Editing an antibody Fv against a Vibrionaceae Fe3+-hydroxamate transport protein

The target was the periplasmic component of an ABC-type Fe3+-hydroxamate transport system from Vibrionaceae, possibly a single domain of it. Every structure and outcome below was computed, and none was measured.

Target sequence: MNKLALSAVAAAVALSAAVPAHAATLFGVKVGADAWFNDAKVNDSRSESDSNTSGSYYVAFEHFVPLVPNFRLRYTDVDNGIVSFGQTEYTAYYEILDNDAVAFDIGVTMSKFNSGKFDGQSFSEWQPNLYGNVELGIPMTPLSLFGDLNFGNYDSTSTVDGQAGVKWSIPLVAADLNLRAGYRVMDYDFDFIKGDGEFFADGWFIGAEIDI

Starting Fv: VH: EVQLQESGPSLVKPSQTLSLTCSVTGDSITSRRRSWIRKFPGNKLEYMGYIGRAGVPKYHPSLKSRISITRDTSKNQYYLQLNSVTTEDTATYYCARNPLDYWGQGTSVTVSS VL: DIVLTQSPATLSVTPGDSVSLSCRASQSVYKYLHWYQQKSHESPRLLIKYATELVSGIPSRFSGSGSGTDFTLSINSVETEDFGMYFCQQTYDRPSTFGGGTKLEIK

Predicted structure:
């Protein structure tokens, strides 16, 4: 678990709690946690682990300032016995389309892999990604469909981290509670790993998000 | 059953571009890395490169300036393009699925004027 | 590039003999060494992956051993269908490379 990522989440929550009520319509904060139940394959047919549970935690800050992007920080802890890493994602994005029926975001993510182990090899690396997010509201329901993707190809390392699912929005007095369920896939080809550096993990996730 | 089949010309003139197609049945080409390997006269094998599951190719450094590996997922095919060939590119060319557990039949290519 | 040196270049044996084929790497490739068989007019066939792992469908008379720089493919009681070329391949460091081969032939 990345202590800096946890500190950043704590700071973001503290800042959002300090925002005055009149200014809240100019800012949005999302804080969430997912439990990801995944199975992993290392180097294709070499081995599979038993099912794992990975934690994922994020905070996003959205605002109306022109030309300044929104920001998301997400941390995912992965450990299947052969491959382990803490993944911290720093995402800057713009809302291209945002109405009652459709939300579409595009941006960039800088991913940091911390304390990585890959079949006995230690690693710590940065990976740039393109970020996209789509959300489709289901008319006359509190449900929406969503999907997001981080995709990168840098220095011969390719990374794909995508998810899709359903979100149930429950209005509270000062915030919305969003319950999420879906499927997440990581498909990584690490060039900096000697031998074959392929990591594939997929599985269902459930999560909760507070949208202020 | 997984099958791979190479196709393309058997004779190419020097300085031209060699273009080969690997047609895959029984498996999606996006399920694994897809490689090109060649065997020179004298039984010397060379790993030319691959295209990854996300469509990102990697190439042997000596070929990097003139090789291209691409794919068409709708046809379940992937391709080798080797520019500016010389007689030293005469070889039998194989397509294969990583970890090289299934190979095509191979296609003999001669580079001669 | 990592050079793989296979010895002997040719090995002449009688069916029923047990043999060992050597592959030596110019630097450590740890366990990332694979063995292939290629019979005349056929494509290569993967026999052993990661130095010691027998591939499904390959007869148990084939086995692999070694790590680091010195690797051995063993064939217990050679059969007539086993004659042909044998290659080792390393996938530890780029570019991936093959050995020069050992021809297994009937005495």
């Amino acid at each position: 678990m990345n202590k800096l990522a946890l500190s950043a989440v704590a700071a973001a929550v503290a800042l959002s709690a300090a925002v005055p009520a009149h200014a809240a319509t100019l800012f949005g904060v999302k804080v969430g946690a997912d439990a990801w139940f995944n199975d992993a394959k290392v180097n294709d047919s070499r081995s599979e682990s038993d099912s794992n549970t990975s934690g994922s935690y994020y905070v996003a800050f959205e605002h109306f300032v022109p030309l300044v992007p929104n920001f998301r920080l997400r941390y995912t802890d992965v450990d299947n016995g052969i491959v382990s890493f803490g993944q911290t994602e720093y995402t800057a994005y713009y809302e291209i389309l945002d109405n009652d029926a459709v939300a579409f975001d595009i941006g960039v993510t800088m991913s940091k892999f911390n304390s990585g182990k890959f079949d006995g090899q230690s690693f710590s690396e940065w990976q740039p990604n393109l970020y996209g997010n789509v959300e489709l509201g289901i008319p006359m329901t509190p449900l929406s469909l969503f999907g997001d993707l981080n995709f990168g190809n840098y220095d011969s390392t390719s990374t794909v981290d995508g998810q899709a699912g359903v979100k149930w929005s429950i209005p509270l007095v000062a915030a919305d509670l969003n319950l999420r369920a879906g499927y997440r896939v990581m498909d990584y080809d690490f060039d900096f790993i000697k031998g074959d550096g392929e990591f594939f993990a997929d599985g269902w996730f459930i999560g909760a998000e507070i949208d202020i | 059953e997984v099958q791979l089949q190479e196709s393309g010309p058997s004779l190419v003139k020097p300085s031209q571009t060699l273009s080969l197609t690997c047609s895959v049945t029984g498996d999606s080409i996006t399920s694994r890395r897809r490689s090109w390997i060649r065997k020179f006269p004298g039984n010397k094998l060379e790993y030319m490169g691959y295209i990854g599951r996300a469509g990102v190719p990697k190439y042997h450094p000596s070929l990097k300036s003139r090789i291209s590996i691409t794919r068409d997922t709708s046809k379940n095919q992937y391709y080798l393009q080797l520019n500016s060939v010389t007689t030293e590119d005469t070889a039998t060319y194989y397509c294969a699925r990583n970890p090289l557990d299934y190979w095509g039949q191979g296609t003999s290519v001669t580079v001669s004027s | 590039d990592i050079v793989l040196t296979q010895s002997p270049a040719t090995l002449s044996v009688t069916p029923g003999d047990s043999v060992s084929l050597s592959c030596r790497a110019s630097q450590s490739v740890y366990k990332y060494l694979h063995w292939y068989q290629q019979k005349s007019h056929e494509s290569p066939r993967l026999l052993i992956k990661y130095a010691t792992e027998l591939v499904s469908g390959i007869p148990s008379r084939f086995s692999g051993s070694g790590s680091g720089t010195d690797f051995t493919l063993s064939i217990n009681s050679v059969e007539t269908e086993d004659f042909g070329m044998y290659f080792c391949q390393q996938t530890y460091d780029r570019p991936s490379t093959f050995g020069g081969g050992t021809k297994l032939e009937i005495k």

Numbering runs sequentially along each chain rather than by an antibody scheme. Binder residues carry VH or VL, and unprefixed residues belong to the target.

The starting Fv met an acidic surface of strands and loops with basic side chains. VH R33 formed salt bridges with D189, D196 and E198, while VH R53 paired with D44 and D187 and lay against F200. VH K58 and VL R94 both reached D191. VL Y92 and VL D93 engaged the loop at K194 and G195, and VL K31 paired with D119 close to the like-charged R46. Each round was built on, and compared with, the best design so far, called the parent sequence.

Round 1. VH G52L left predicted binding about the same. The CDR-H2 glycine had made no lasting contact, whereas leucine rested against S156 and D191 in a shifted pose. VH R33 gained hydrogen bonds to the backbone of F190 and G195 but gave up E198, and VH R53 lost its salt bridge to D44. The gains and losses may have cancelled, and the edit was not kept.

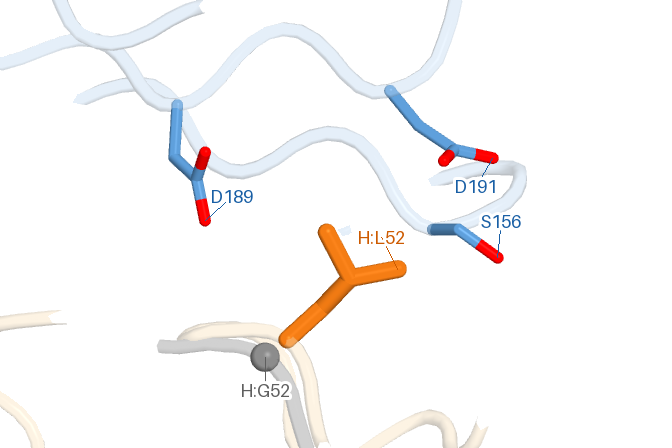
VH G52L near S156, D189 and D191, with the old binder overlaid on the new pose; in the close-ups, old side chains are gray, new ones orange and target residues blue. Dashes in these pictures mark polar contacts in a single prediction; only those that persist from model to model count as bonds in the text.

Round 2. VH A54V + VL K31H was predicted to strengthen binding. In CDR-H2, alanine had only grazed V160, while valine settled against V160 and D187 and hydrogen-bonded to D187 through its backbone. In CDR-L1, histidine gave up the D119 salt bridge but also removed a full positive charge from beside R46. VH R33 traded its salt bridges with D189 and E198 for D44. Better packing and less repulsion were both plausible causes, and neither was isolated. This design became the parent sequence.

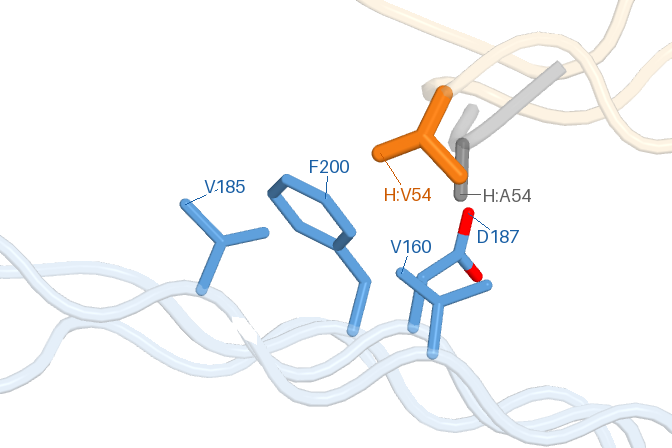
VH A54V among V160, V185, D187 and F200, with the old binder overlaid on the new pose.

Round 3. With VH R34W, no real change in binding was expected. Neither arginine nor tryptophan at this CDR-H1 position stayed in touch with the target, which probably explains why so drastic a swap mattered so little. Nearby, VH R33 and VH K58 picked up salt bridges to D189 without evident benefit. The parent sequence stood.

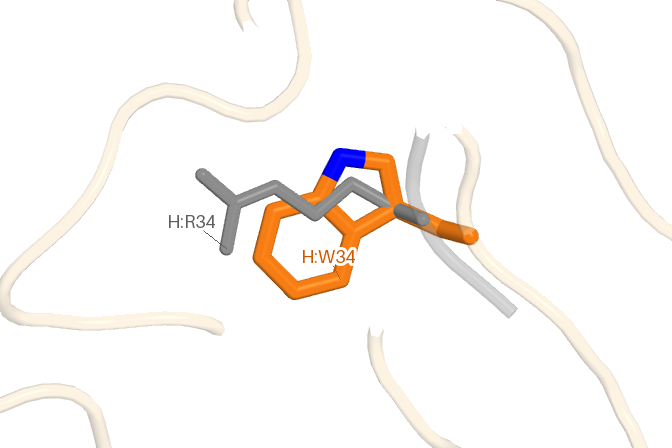
VH R34W, with no target residue close enough to be drawn.

Round 4. VH V54L + VL T91N was expected to hurt. Leucine still touched V160 and reached S158, but lost valine's packing and backbone hydrogen bond at D187. VH R33 also swung from D44 back to D189 and E198. In CDR-L3, asparagine added a hydrogen bond to D196, which threonine had only brushed. The longer leucine may have fitted less well between V160 and D187, though the pair could not be separated. Both edits were dropped.

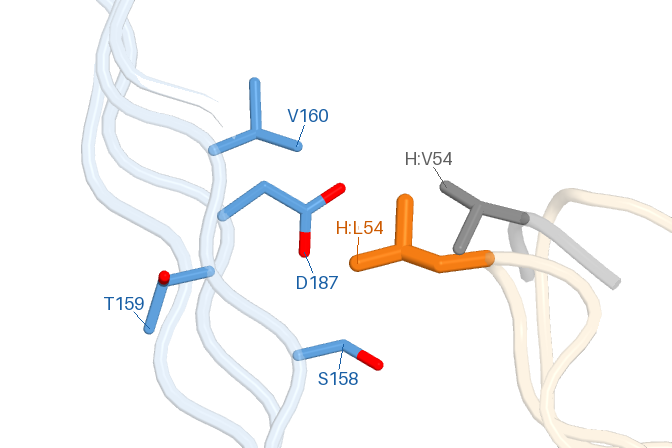
VH V54L beside S158, T159, V160 and D187, with the old binder overlaid on the new pose.

Round 5. VL R94L was predicted to weaken binding greatly. In the parent sequence, this CDR-L3 arginine formed salt bridges with D189 and D191 and hydrogen bonds to the backbone of F190, D191 and I193. Leucine, with neither charge nor side-chain donors, held none of these, and the pose shifted. New salt bridges from VH, including VH K58 to D191, did not compensate. This single edit marked the arginine as a likely anchor, and it was retained.

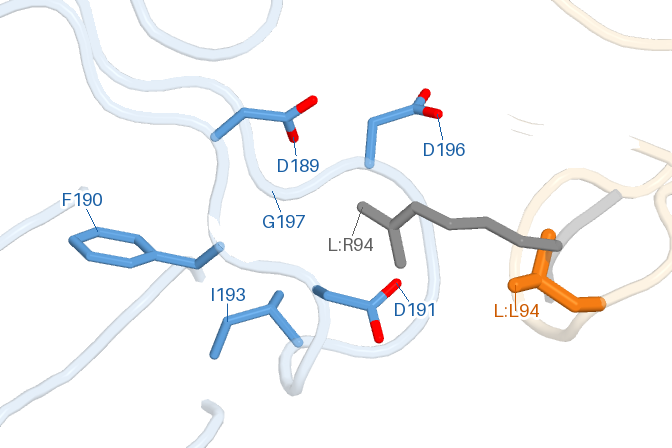
VL R94L with D189, F190, D191, I193, D196 and G197.

Round 6. A large loss of predicted binding followed VH K58R + VL Y92F + VL D93S + VL R94N. VL F92 preserved the tyrosine's contact with K194 and its backbone hydrogen bond to G195. VL S93, however, lost the K194 salt bridge, and VL N94 kept none of the arginine's network. VH R58 exchanged S156 and D189 for a salt bridge to D191 as the pose moved. Given round 5, losing VL R94 could have been enough, but the other edits may have contributed. None was carried forward.

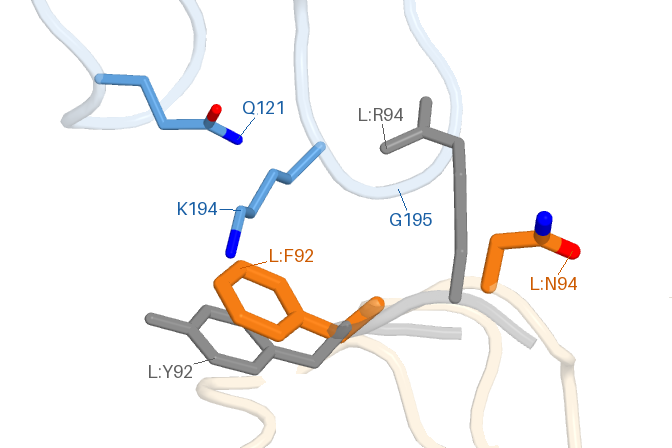
VL R94N and VL Y92F with Q121, K194 and G195, the old binder overlaid on the new pose.

Round 7. VH R53N was expected to help. The CDR-H2 arginine had lain against K41 and F200 and paired with E198. Asparagine kept the F200 contact and gained a backbone hydrogen bond to D187, while VH S31 formed another to K41. VL R94 loosened its hold on D191 somewhat. The new backbone bonds may have outweighed the lost salt bridge. The variant became the parent sequence.

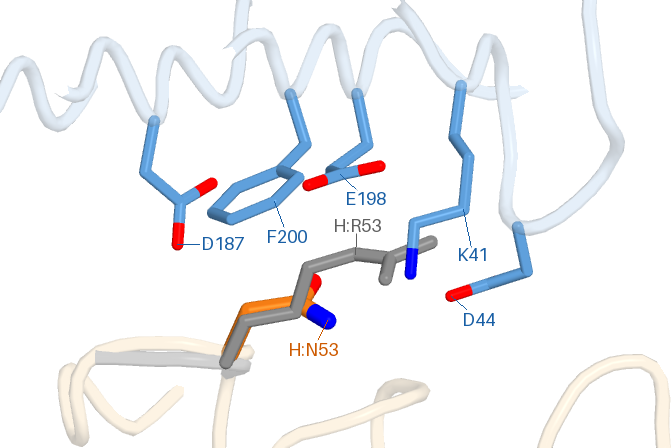
VH R53N among K41, D44, D187, E198 and F200.

Round 8. For VH K58E + VL Y32Q, binding was predicted to weaken sharply. The variant could not be placed reliably on the target, so its contacts were unknown. VH K58 had hydrogen-bonded to S158 and the S156 backbone and paired with D189, and VL Y32 had rested on G195. A glutamate facing D189 would plausibly be repelled, although the loss of the tyrosine was not tested separately here. The pair was discarded.

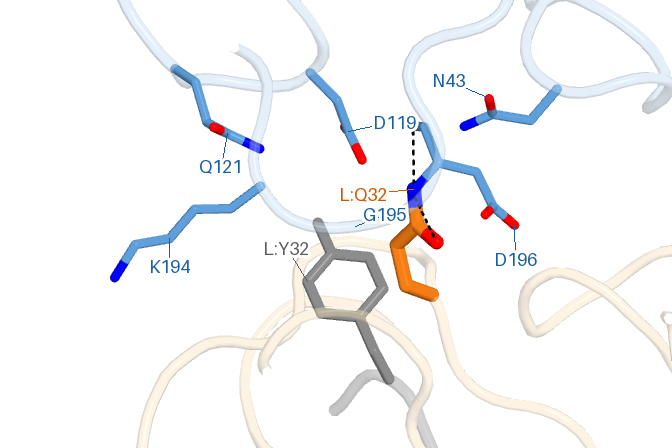
VL Y32Q with N43, D119, Q121, K194, G195 and D196.

Round 9. VH R32A + VH G52L + VH N53R + VL S96T was predicted to strengthen binding. VH L52 now lay across D187, D189 and E198, a different site from round 1, where glycine had merely skimmed D187. The restored VH R53 kept the F200 contact and D187 backbone bond, touched K41, and formed salt bridges with D44 and E198. VH A32 gave up contact with D44, and VL position 96 stayed clear of the target. The gain may have come from CDR-H2 combining packing with charge pairing, but no edit could be credited alone. All four entered the parent sequence.

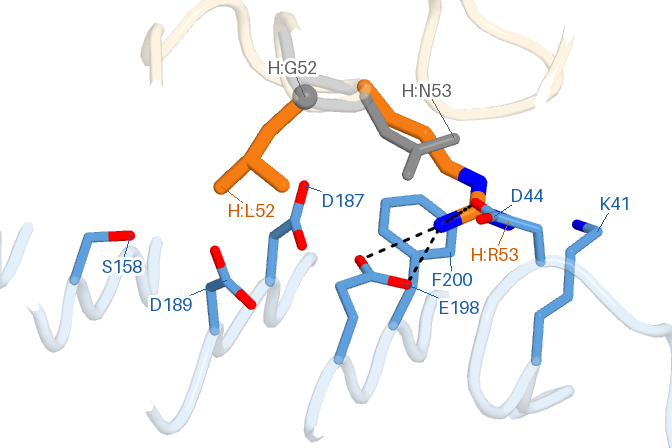
VH N53R and VH G52L with K41, D44, S158, D187, D189, E198 and F200.

Round 10. VL Y32L was expected neither to help nor to hurt. The CDR-L1 tyrosine had leaned on G195, which leucine scarcely reached, and no other contact changes stood out. The aromatic ring thus seemed dispensable, which pointed suspicion toward VH K58E in round 8. The parent sequence kept its tyrosine.

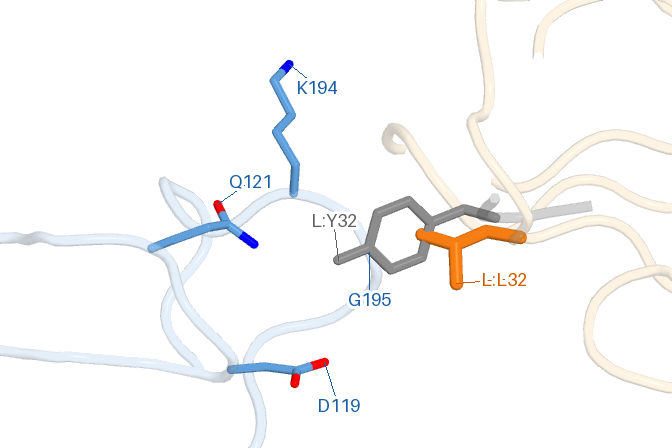
VL Y32L near D119, Q121, K194 and G195.

Round 11. Predicted binding weakened with VH Y50V + VL D93G. In CDR-H2, valine could not replace the tyrosine's hydrogen bond to D189. In CDR-L3, glycine removed both the packing and the salt bridge at K194. VH L52 also slipped off E198. Each edit deleted a polar contact and added nothing, so either could have been responsible. Neither was kept.

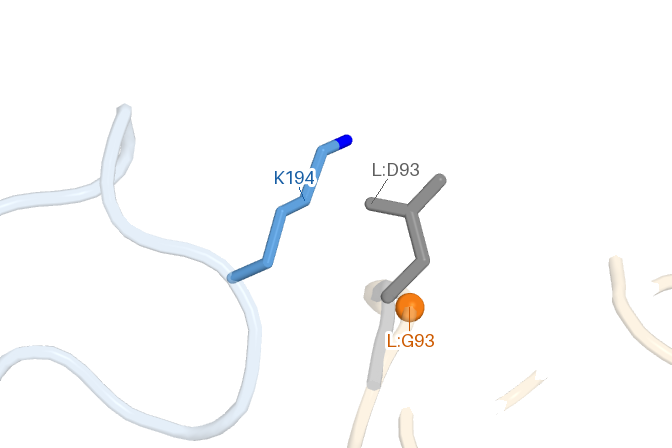
VL D93G beside K194.

Round 12. VH A32T + VH Y50F + VL Y92E + VL R94G was expected to hurt badly. No dependable complex emerged, so only the former contacts could be read. VH position 32 had been free of the target, but VH Y50F removed the hydroxyl that bonded to D189. VL Y92E replaced the ring against K194 with an acid, and VL R94G deleted the partner of D191. The last echoed rounds 5 and 6, without proving it the cause. The parent sequence was unchanged.

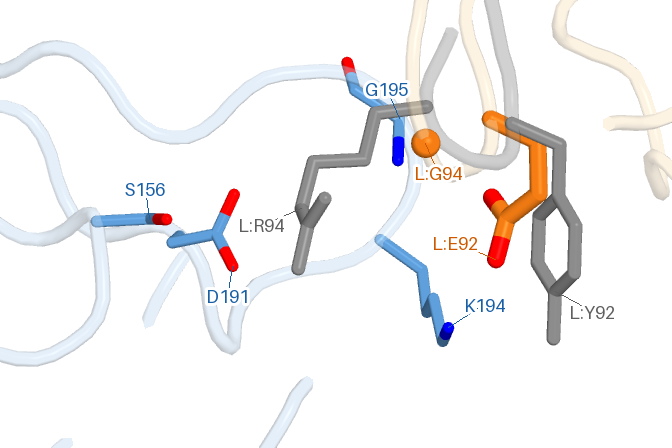
VL Y92E and VL R94G with S156, D191, K194 and G195, the variant overlaid on the earlier design's pose.

Round 13. VH R53K was predicted to weaken binding severely. Lysine kept the positive charge and paired with D187, but lost arginine's contacts with K41, D44, E198 and F200, along with the backbone bond to D187. VH L52 left E198, and VH N98 left D44. Since neutral asparagine had served well here, charge alone was evidently insufficient. Arginine and asparagine both have flat end groups and both had touched F200, so shape may have mattered more. Arginine stayed.

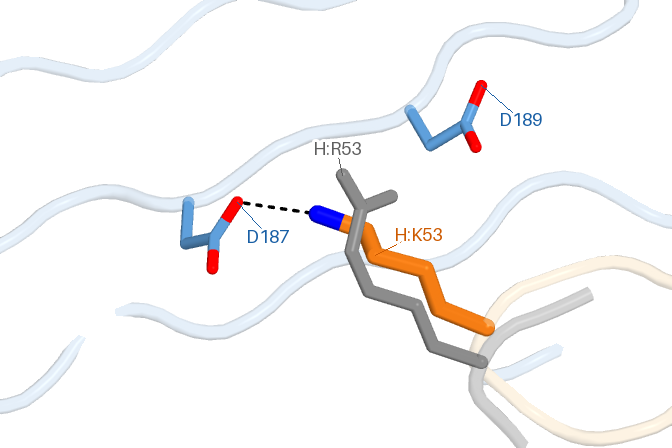
VH R53K with D187 and D189, the old binder overlaid on the new pose.

Round 14. VH Y50D + VL Y32A was expected to hurt binding heavily. The Fv adopted a different pose, in which VH D50 had lost the hydrogen bond to D189 and sat near the like-charged D196. VL A32 left G195 and only brushed D119. Repulsion was a likely cause, though tolerance of leucine at VL position 32 did not guarantee tolerance of alanine. The edits were not adopted.

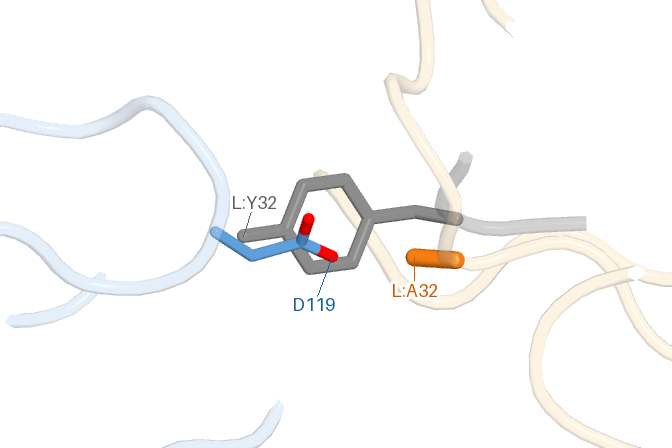
VL Y32A near D119, with the old binder overlaid on the new pose.

The best design came from round 9 and differed from the start by VH R32A + VH G52L + VH A54V + VL K31H + VL S96T. It was predicted to bind far more strongly, with a confidently modelled interface.

Final Fv: VH: EVQLQESGPSLVKPSQTLSLTCSVTGDSITSARRSWIRKFPGNKLEYMGYILRVGVPKYHPSLKSRISITRDTSKNQYYLQLNSVTTEDTATYYCARNPLDYWGQGTSVTVSS VL: DIVLTQSPATLSVTPGDSVSLSCRASQSVYHYLHWYQQKSHESPRLLIKYATELVSGIPSRFSGSGSGTDFTLSINSVETEDFGMYFCQQTYDRPTTFGGGTKLEIK

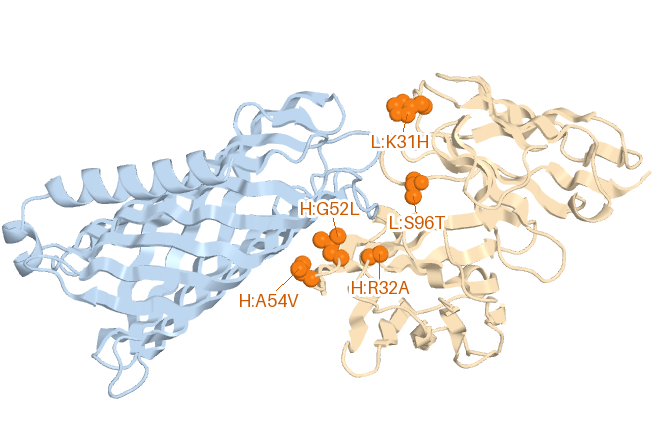
The whole final complex, with the target pale blue, the binder pale orange and side chains that differ from the start as orange spheres.

The predictions favored a binder that met this acidic surface with well-placed bases and close CDR-H2 packing. The clearest needs were arginine at VL 94, facing D191, and a side chain at VH 53 that reached F200 with its backbone bonded to D187, as arginine or asparagine could. VH R33, never edited, paired with D44 and D196. Evidence from combined edits supported valine at VH 54 against V160, leucine at VH 52, VH Y50 and VH K58 at D189, and VL D93 at K194, beside the VL Y92 backbone bond to G195. VH 34 tolerated tryptophan, and VL 32 tolerated leucine. The predictions argued against replacing VL R94, using lysine at VH 53 and, less directly, placing acids at VH 50 or VH 58.